Editing a minibinder against a cupin type-2 domain protein

The starting design is an 84-residue minibinder that rests three strands against a cupin type-2 domain-containing protein from Actinomycetes. All structures and binding outcomes described here are computed predictions, and none has been measured.

Target sequence: MSNQDSVPGTGRQTPSEGWKTAVTMLQDAAPISVPEGASAMTLHVEWEPGDPGTPPHRHSGPAFGYVIEGAVRFELEGELERVVEAGGTFWEPGGDPIHYQDGNALADARTRFVVTMMCAPGKPMLELVDAEELEQRAHLRAPRPTD

Starting design: SKLEAWAAEKRREALAVARELAAALGPGARIVEVIEQVTRYPSPDGSELLVTAAFEVRVVSDRGPSLFMIQSEPVPAEELEDDD

Computed backbone of the complex, before any changes:
Amino acid sequence: MSNQDSVPGTGRQTPSEGWKTAVTMLQDAAPISVPEGASAMTLHVEWEPGDPGTPPHRHSGPAFGYVIEGAVRFELEGELERVVEAGGTFWEPGGDPIHYQDGNALADARTRFVVTMMCAPGKPMLELVDAEELEQRAHLRAPRPTD
Amino acid sequence: SKLEAWAAEKRREALAVARELAAALGPGARIVEVIEQVTRYPSPDGSELLVTAAFEVRVVSDRGPSLFMIQSEPVPAEELEDDD
């Protein structure tokens, strides 16, 4: 018996006695460290075409992202910059590493993603890193492939 | 200072945007926290320093808590240096 439920005239459905669920692992982040007393929030973010994103910053705890549409530029201190396309994921541990790039990789289309962040109590969603500290930390940044 | 005046203007603009965003959540929405950060950072090609102001705005409404990040267009840091 073919599974042609979407074709006209066959509308065949087996009874829904099964409970089978298809599961695909998109992200297996490890190791993670969650700040004591952290709260979690999930944000929907939309960037217009060419949006440069947030300036270099830190998060107080781990963050996990899934790209709905478009492409996210992602660069964490110590790692090469990469582009995460729709259906892909990214994550960062928070704490000491600087997040250098998170802008829209597309000049001509919007990007949308969701991100769940676990933030230490009393801390903002992110903390911007100033130019003096960026210079002090420059030796920790991975070589940029296009620079 | 030019920087302080610029940042004060950006805060006023950000709060106006935040009030509109909060109002769209419903008549009972209230802004409960605004965290302002002003930073200087290198442009993508490294040729200059840019300044931006970012505002994390937390709002509580009947839908529960919401968060907005409002960020100014960056400007060259040179434009905000005080005249000698």

The binder's first strand runs along a target loop, with I35 against target P124 and with Q37, T39 and R40 hydrogen bonding to the target backbone between L126 and A131. Further along, binder Y41 meets target P55 and P56, and binder P42 meets target L134. From the second and third strands, T52 and Q71 lean on target P55, while E56, L67 and M69 gather around target M125. Each design below is made from, and compared with, the parent sequence, meaning the best design so far.

What does Q37M do in the binder's first strand? It gives a much poorer predicted binder. The glutamine lies against target L128 and hydrogen bonds to the backbone of L126 and L128, whereas the methionine design cannot be placed reliably on the target. Methionine has a similar reach but no amide, which suggests that those hydrogen bonds matter more than filling the space.

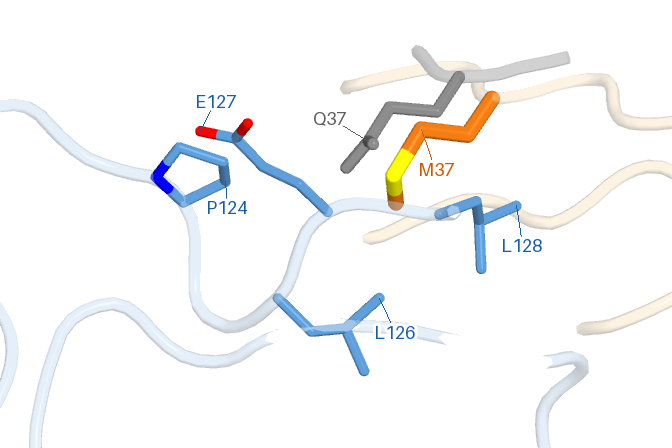
Q37M beside target P124, L126, E127 and L128, with the old side chain in gray, the new one in orange and target residues in blue. In every panel, a dashed line is a polar contact in that particular model; only those that persist from model to model count as bonds in the text.

What if Q37M comes with L67F in the third strand? The predicted effect is strongly negative, and no dependable complex emerges. In the parent sequence, L67 sits against target M41 and M125. Since Q37M is so damaging alone, this design says little about whether an aromatic ring suits those methionines.

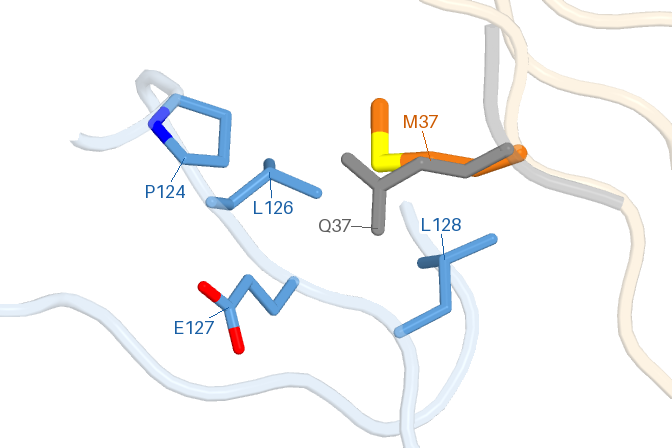
Q37M with target P124, L126, E127 and L128.

How do E56Q in the second strand and Q71P in the third fare? Together they make a poorer predicted binder. Binder Q56 keeps the glutamate's contacts with target M125 and adds a hydrogen bond to the L126 backbone, but leaves P124. Binder P71 loses the glutamine's contact with target P55, while binder L67 newly reaches target L43. Proline lacks a backbone NH and often disturbs strands, so it is a plausible cause, though the two edits are not separated.

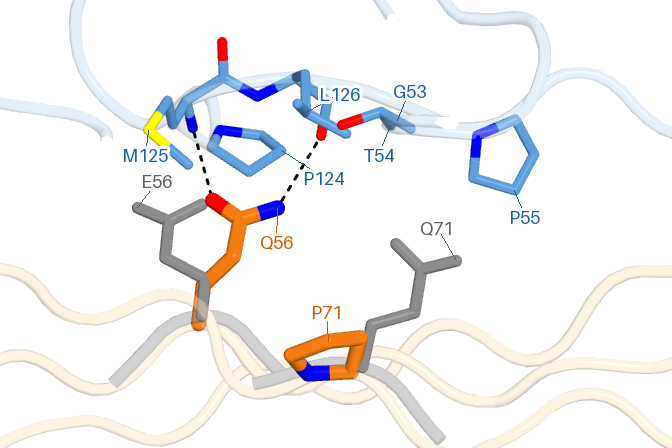
E56Q and Q71P with target G53, T54, P55, P124, M125 and L126.

What comes of T39Y in the first strand? This is a far poorer predicted binder. Threonine fits against target P55 and L128 and hydrogen bonds to the V129 backbone; with tyrosine, the binder's placement becomes uncertain. Both side chains carry a hydroxyl, but tyrosine holds it beyond a large ring that probably cannot fit the same space or make the same bond.

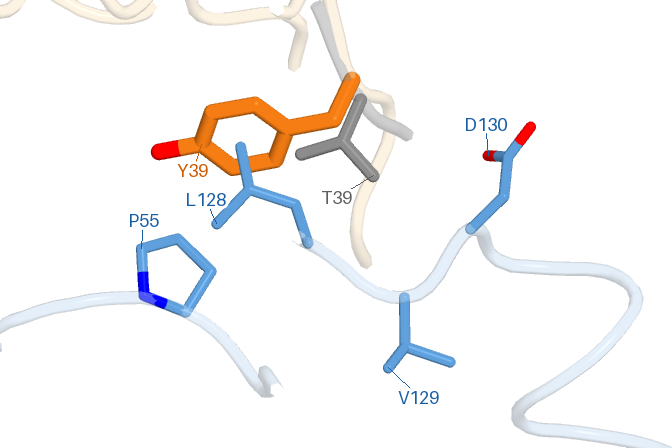
T39Y with target P55, L128, V129 and D130.

What about R58L in the second strand together with L67W? The predicted effect is large and negative. Binder R58 only grazes target M41, K123 and M125, and binder L67 rests on the two methionines. After the edits, no trustworthy arrangement remains. Tryptophan may be too bulky for this patch, but losing the arginine could also contribute.

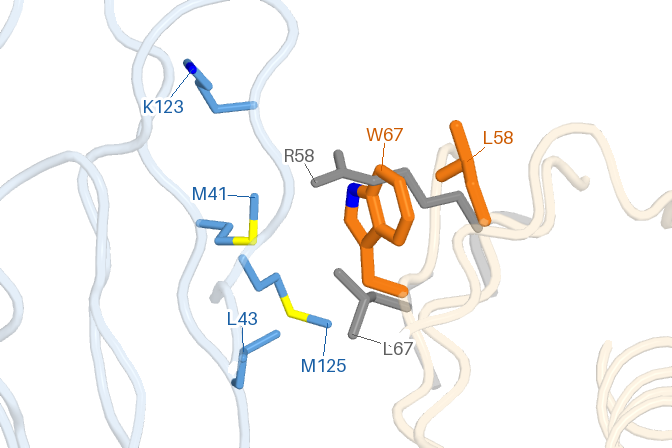
L67W and R58L with target M41, L43, K123 and M125.

How does Q37N compare with the parent sequence? It is a much poorer predicted binder, with no well-defined position on the target. Asparagine keeps the amide of glutamine but is one carbon shorter. Taken with Q37M, this implies that bonding to the backbone of target L126 and L128 takes both the polar group and the length to deliver it.

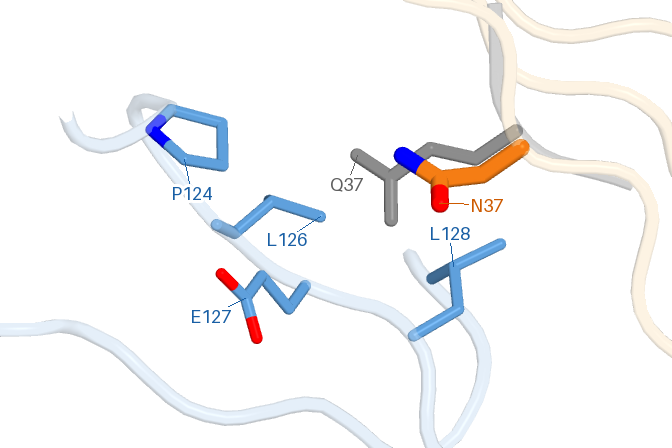
Q37N with target P124, L126, E127 and L128.

What happens when the third strand takes L67K and Q71E? The predicted effect is strongly negative. The parent sequence sets L67 on target M41 and M125 and Q71 on target P55, but this design finds no reliable fit. Both edits bring charge to largely nonpolar surfaces, where the cost of shedding water would probably go unrepaid.

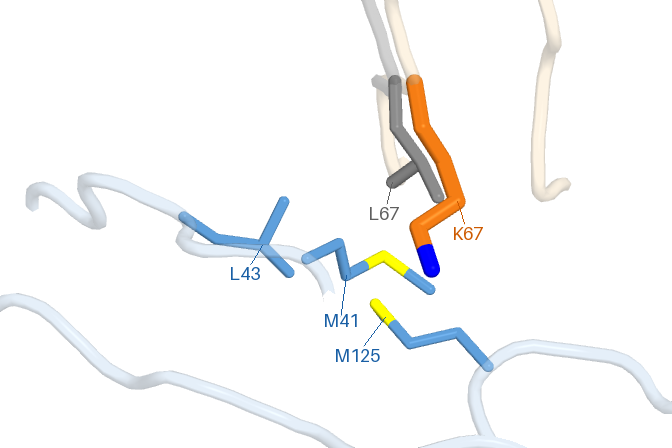
L67K, overlaid on the parent sequence's pose, with target M41, L43 and M125.

Where do R40I in the first strand and P44S in the following loop lead? They yield a poorer predicted binder. Binder position 40 keeps its hydrogen bond to target A131, as a bond between two backbones can. Binder S44 makes a backbone hydrogen bond to target R144, where proline had no lasting contact, and binder Q71 trades target P55 for a bond to the G53 backbone. These contacts do not readily explain the decline.

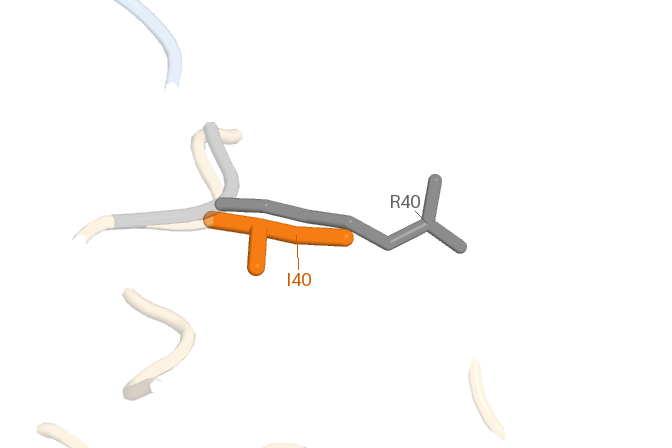
R40I, with no target residue near enough to draw.

What is the result of pairing Q37K with L67K? The design is a far poorer predicted binder, and where it would sit is unclear. Lysine cannot both donate and accept hydrogen bonds as the Q37 amide can beside target L126 and L128, and at binder position 67 it brings a charge toward target M41 and M125. Either edit could be responsible.

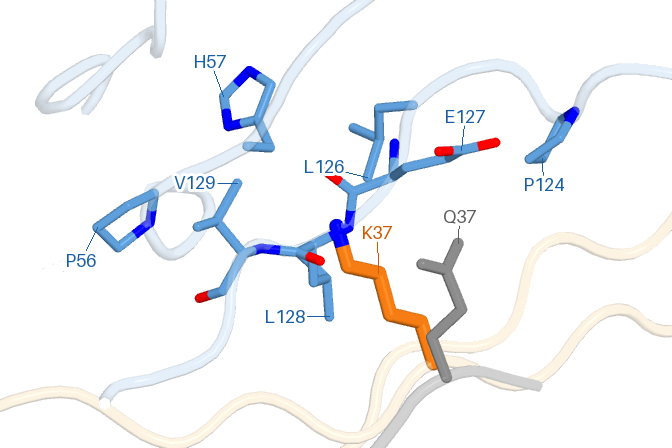
Q37K, overlaid on the parent sequence's pose, with target P56, H57, P124, L126, E127, L128 and V129.

How does the binder respond to Q37F with E56D? The predicted effect is heavily negative, leaving no credible complex to inspect. Phenylalanine has no polar group for the backbone of target L126 and L128, and aspartate may be too short to reach the target M125 backbone as E56 does. The earlier single edits suggest that losing Q37 could be enough.

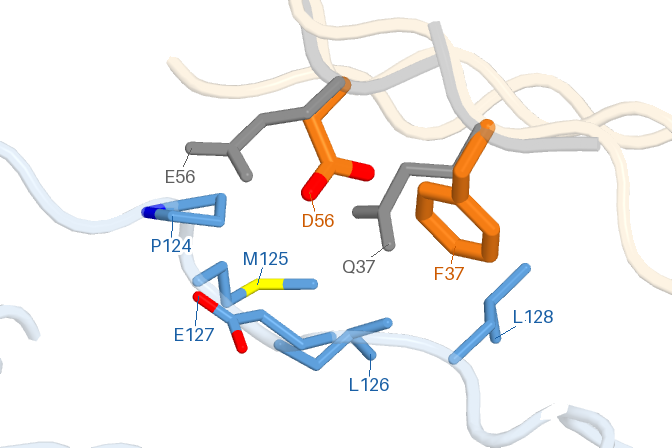
Q37F and E56D, overlaid on the parent sequence's pose, with target P124, M125, L126, E127 and L128.

What does L49E do in the second strand? It makes a poorer predicted binder. Leucine and glutamate both just brush target A131, so the contacts offer no clear reason for the difference.

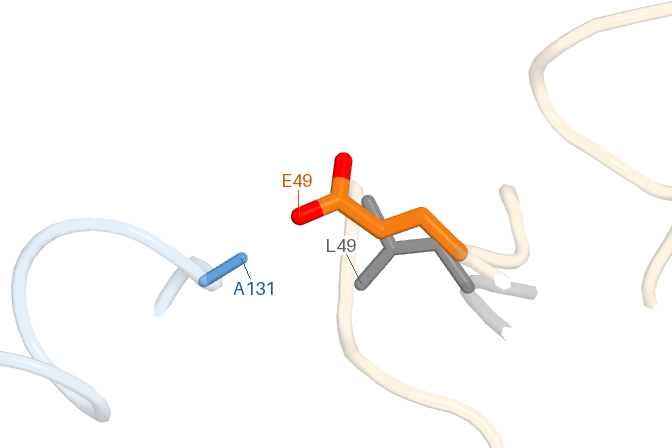
L49E with target A131.

And L49A, at the same position? Its predicted effect is also negative. Alanine loses the faint touch on target A131, while binder Q71 gains a hydrogen bond to the target G53 backbone. Since a charged and a small replacement both fall short, leucine's uncharged bulk may help support this part of the binder itself.

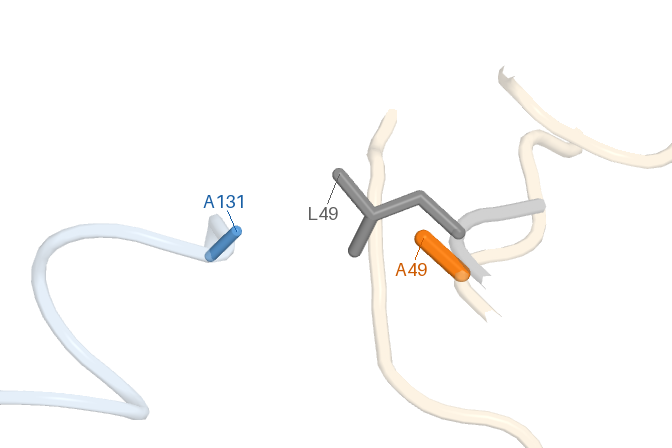
L49A with target A131.

What follows from P44R in the loop and M69L in the third strand? The design is a better predicted binder. Where proline made no lasting contact, R44 forms a salt bridge with target E81, a hydrogen bond to Q101 and a backbone hydrogen bond to R144. It also lies against target R73, although both R73 and R144 place like charges nearby.

Binder L69 only skims target T54, M125 and L126, whereas methionine rested on the latter two, and binder Q71 leaves target P55 to bond with T54 and the G53 backbone. The arginine's polar network seems the likelier source of the gain, but neither edit is tested alone. Both enter the parent sequence.

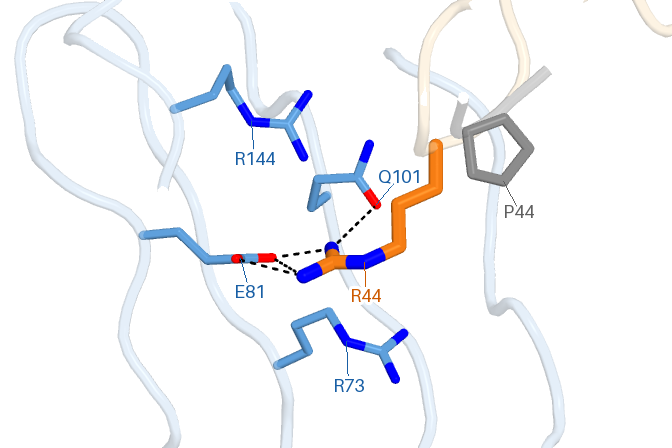
P44R with target R73, E81, Q101 and R144.

How does L67M fare in this new parent sequence? The predicted effect is positive, and the edit is carried forward. Methionine keeps leucine's contacts with target M41 and M125 and extends to L43, probably because a longer, unbranched chain can follow this nonpolar surface more closely. Elsewhere, binder L69 settles onto target M125, and binder R44 and R58 gain hydrogen bonds to the backbone of target D102 and K123, respectively.

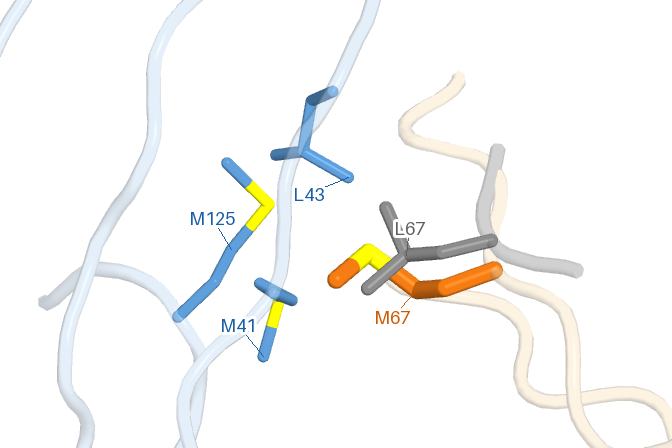
L67M with target M41, L43 and M125.

What if the first strand takes both Q37E and T39Y? The result is a much poorer predicted binder that cannot be positioned with any certainty. The two original side chains hydrogen bond to the backbone of target L126, L128 and V129. Glutamate has glutamine's shape but lacks its hydrogen bond donor; still, T39Y was very damaging alone, so the share due to Q37E is unknown.

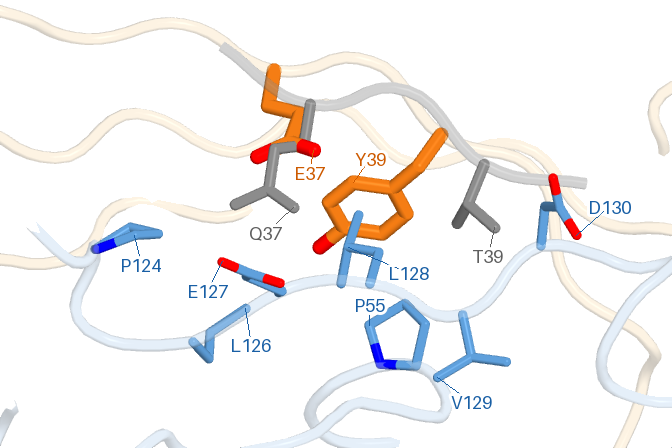
T39Y and Q37E with target P55, P124, L126, E127, L128, V129 and D130.

What comes of G28D in a binder loop? The predicted effect is essentially neutral, and the parent sequence stays as it is. Neither glycine nor aspartate holds a contact with the target, which fits the lack of change.

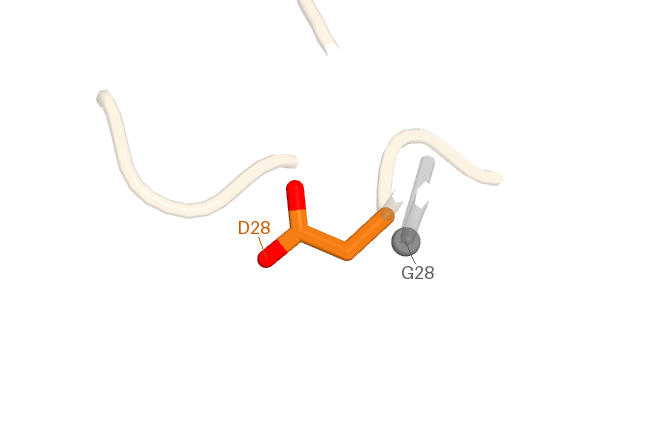
G28D, with no target residue near enough to draw.

What about L21K in the first helix with E33R in the first strand? They give a better predicted binder, which becomes the parent sequence. Binder position 21 has no lasting target contact before or after. Binder R33 lightly touches target G122, where glutamate held no contact, and binder R58 loses its bond to the target K123 backbone. The contacts do not account for the gain, which might reflect a more positive surface or a change within the binder.

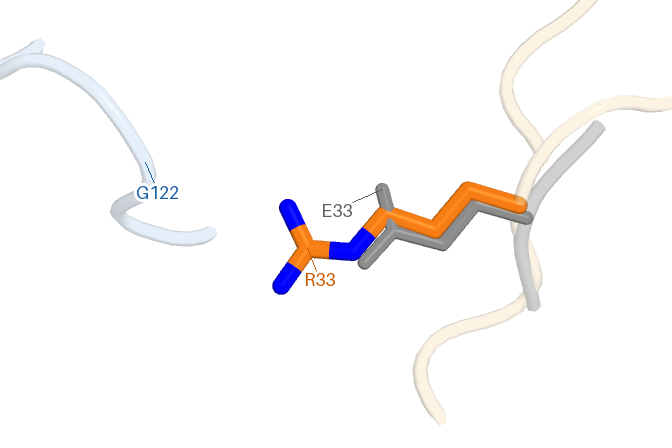
E33R with target G122.

How do L49H and R58K play out in the second strand? This is about as good a predicted binder as the parent sequence, and neither edit is kept. Histidine brushes target A131 as leucine did, while K58 gives up the arginine's faint contacts with target M41, K123 and M125. Binder M67 loses target M41 and L43, and binder P74 comes to rest on target P52, so losses and gains may roughly cancel.

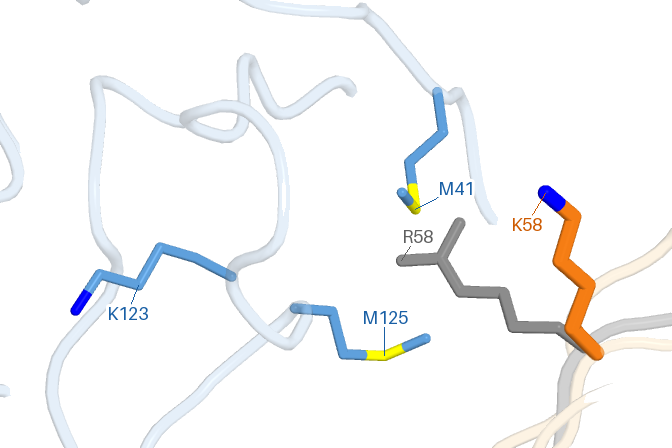
R58K with target M41, K123 and M125.

What happens with Q37R and Q71K together? The predicted effect is strongly negative. Binder R37 stays against target L128 and forms a salt bridge with E127, but loses the bonds to the L126 and L128 backbone. Binder K71 still bonds to target G53, now lying against it, and exchanges its T54 contacts for a salt bridge with target D51. Binder T39 and R44 also lose their bonds to the backbone of target V129 and D102, respectively. The new charge pairs apparently cannot make up for the lost hydrogen bonds.

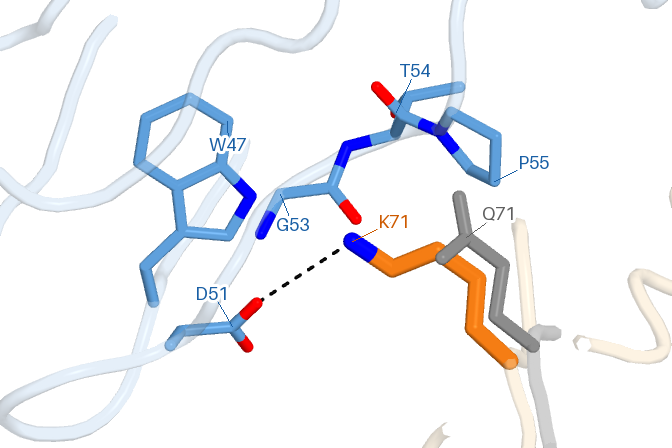
Q71K with target W47, D51, G53, T54 and P55.

The best design overall carries L21K, E33R, P44R, L67M and M69L. It is a far better predicted binder than the starting design, and its interface is modelled with confidence.

Final design: SKLEAWAAEKRREALAVAREKAAALGPGARIVRVIEQVTRYPSRDGSELLVTAAFEVRVVSDRGPSMFLIQSEPVPAEELEDDD

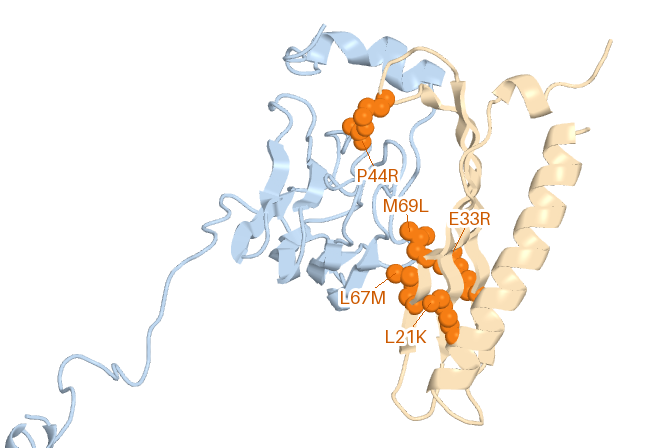
The whole final complex, with the target in pale blue, the binder in pale orange and side chains that differ from the start as orange spheres.

What, then, does this target want from a binder? The predictions favor a strand that hydrogen bonds to the target backbone from L126 to A131, with glutamine at binder position 37 and the compact threonine at 39. Every design that replaces either is a much poorer predicted binder. Around them, binder I35, Y41, P42 and T52 cover target prolines and L134, though none is tested by an edit, and binder E56 holds target P124 and M125.

The predictions also favor a flexible nonpolar methionine at binder position 67, facing target M41, L43 and M125, and an arginine at 44 that reaches target E81, accompanied by leucine at 69. Glutamine at binder position 71 supplies hydrogen bonds to target G53 and T54, and the binder's K21 and R33 are favored as a pair for unclear reasons. The predictions argue against giving up bonds to the target backbone for salt bridges, against a large ring at binder position 39, and against glutamate or alanine at 49. Lysine or aromatic residues at 67, and proline or charged residues at 71, also look risky, though that evidence comes only from paired edits.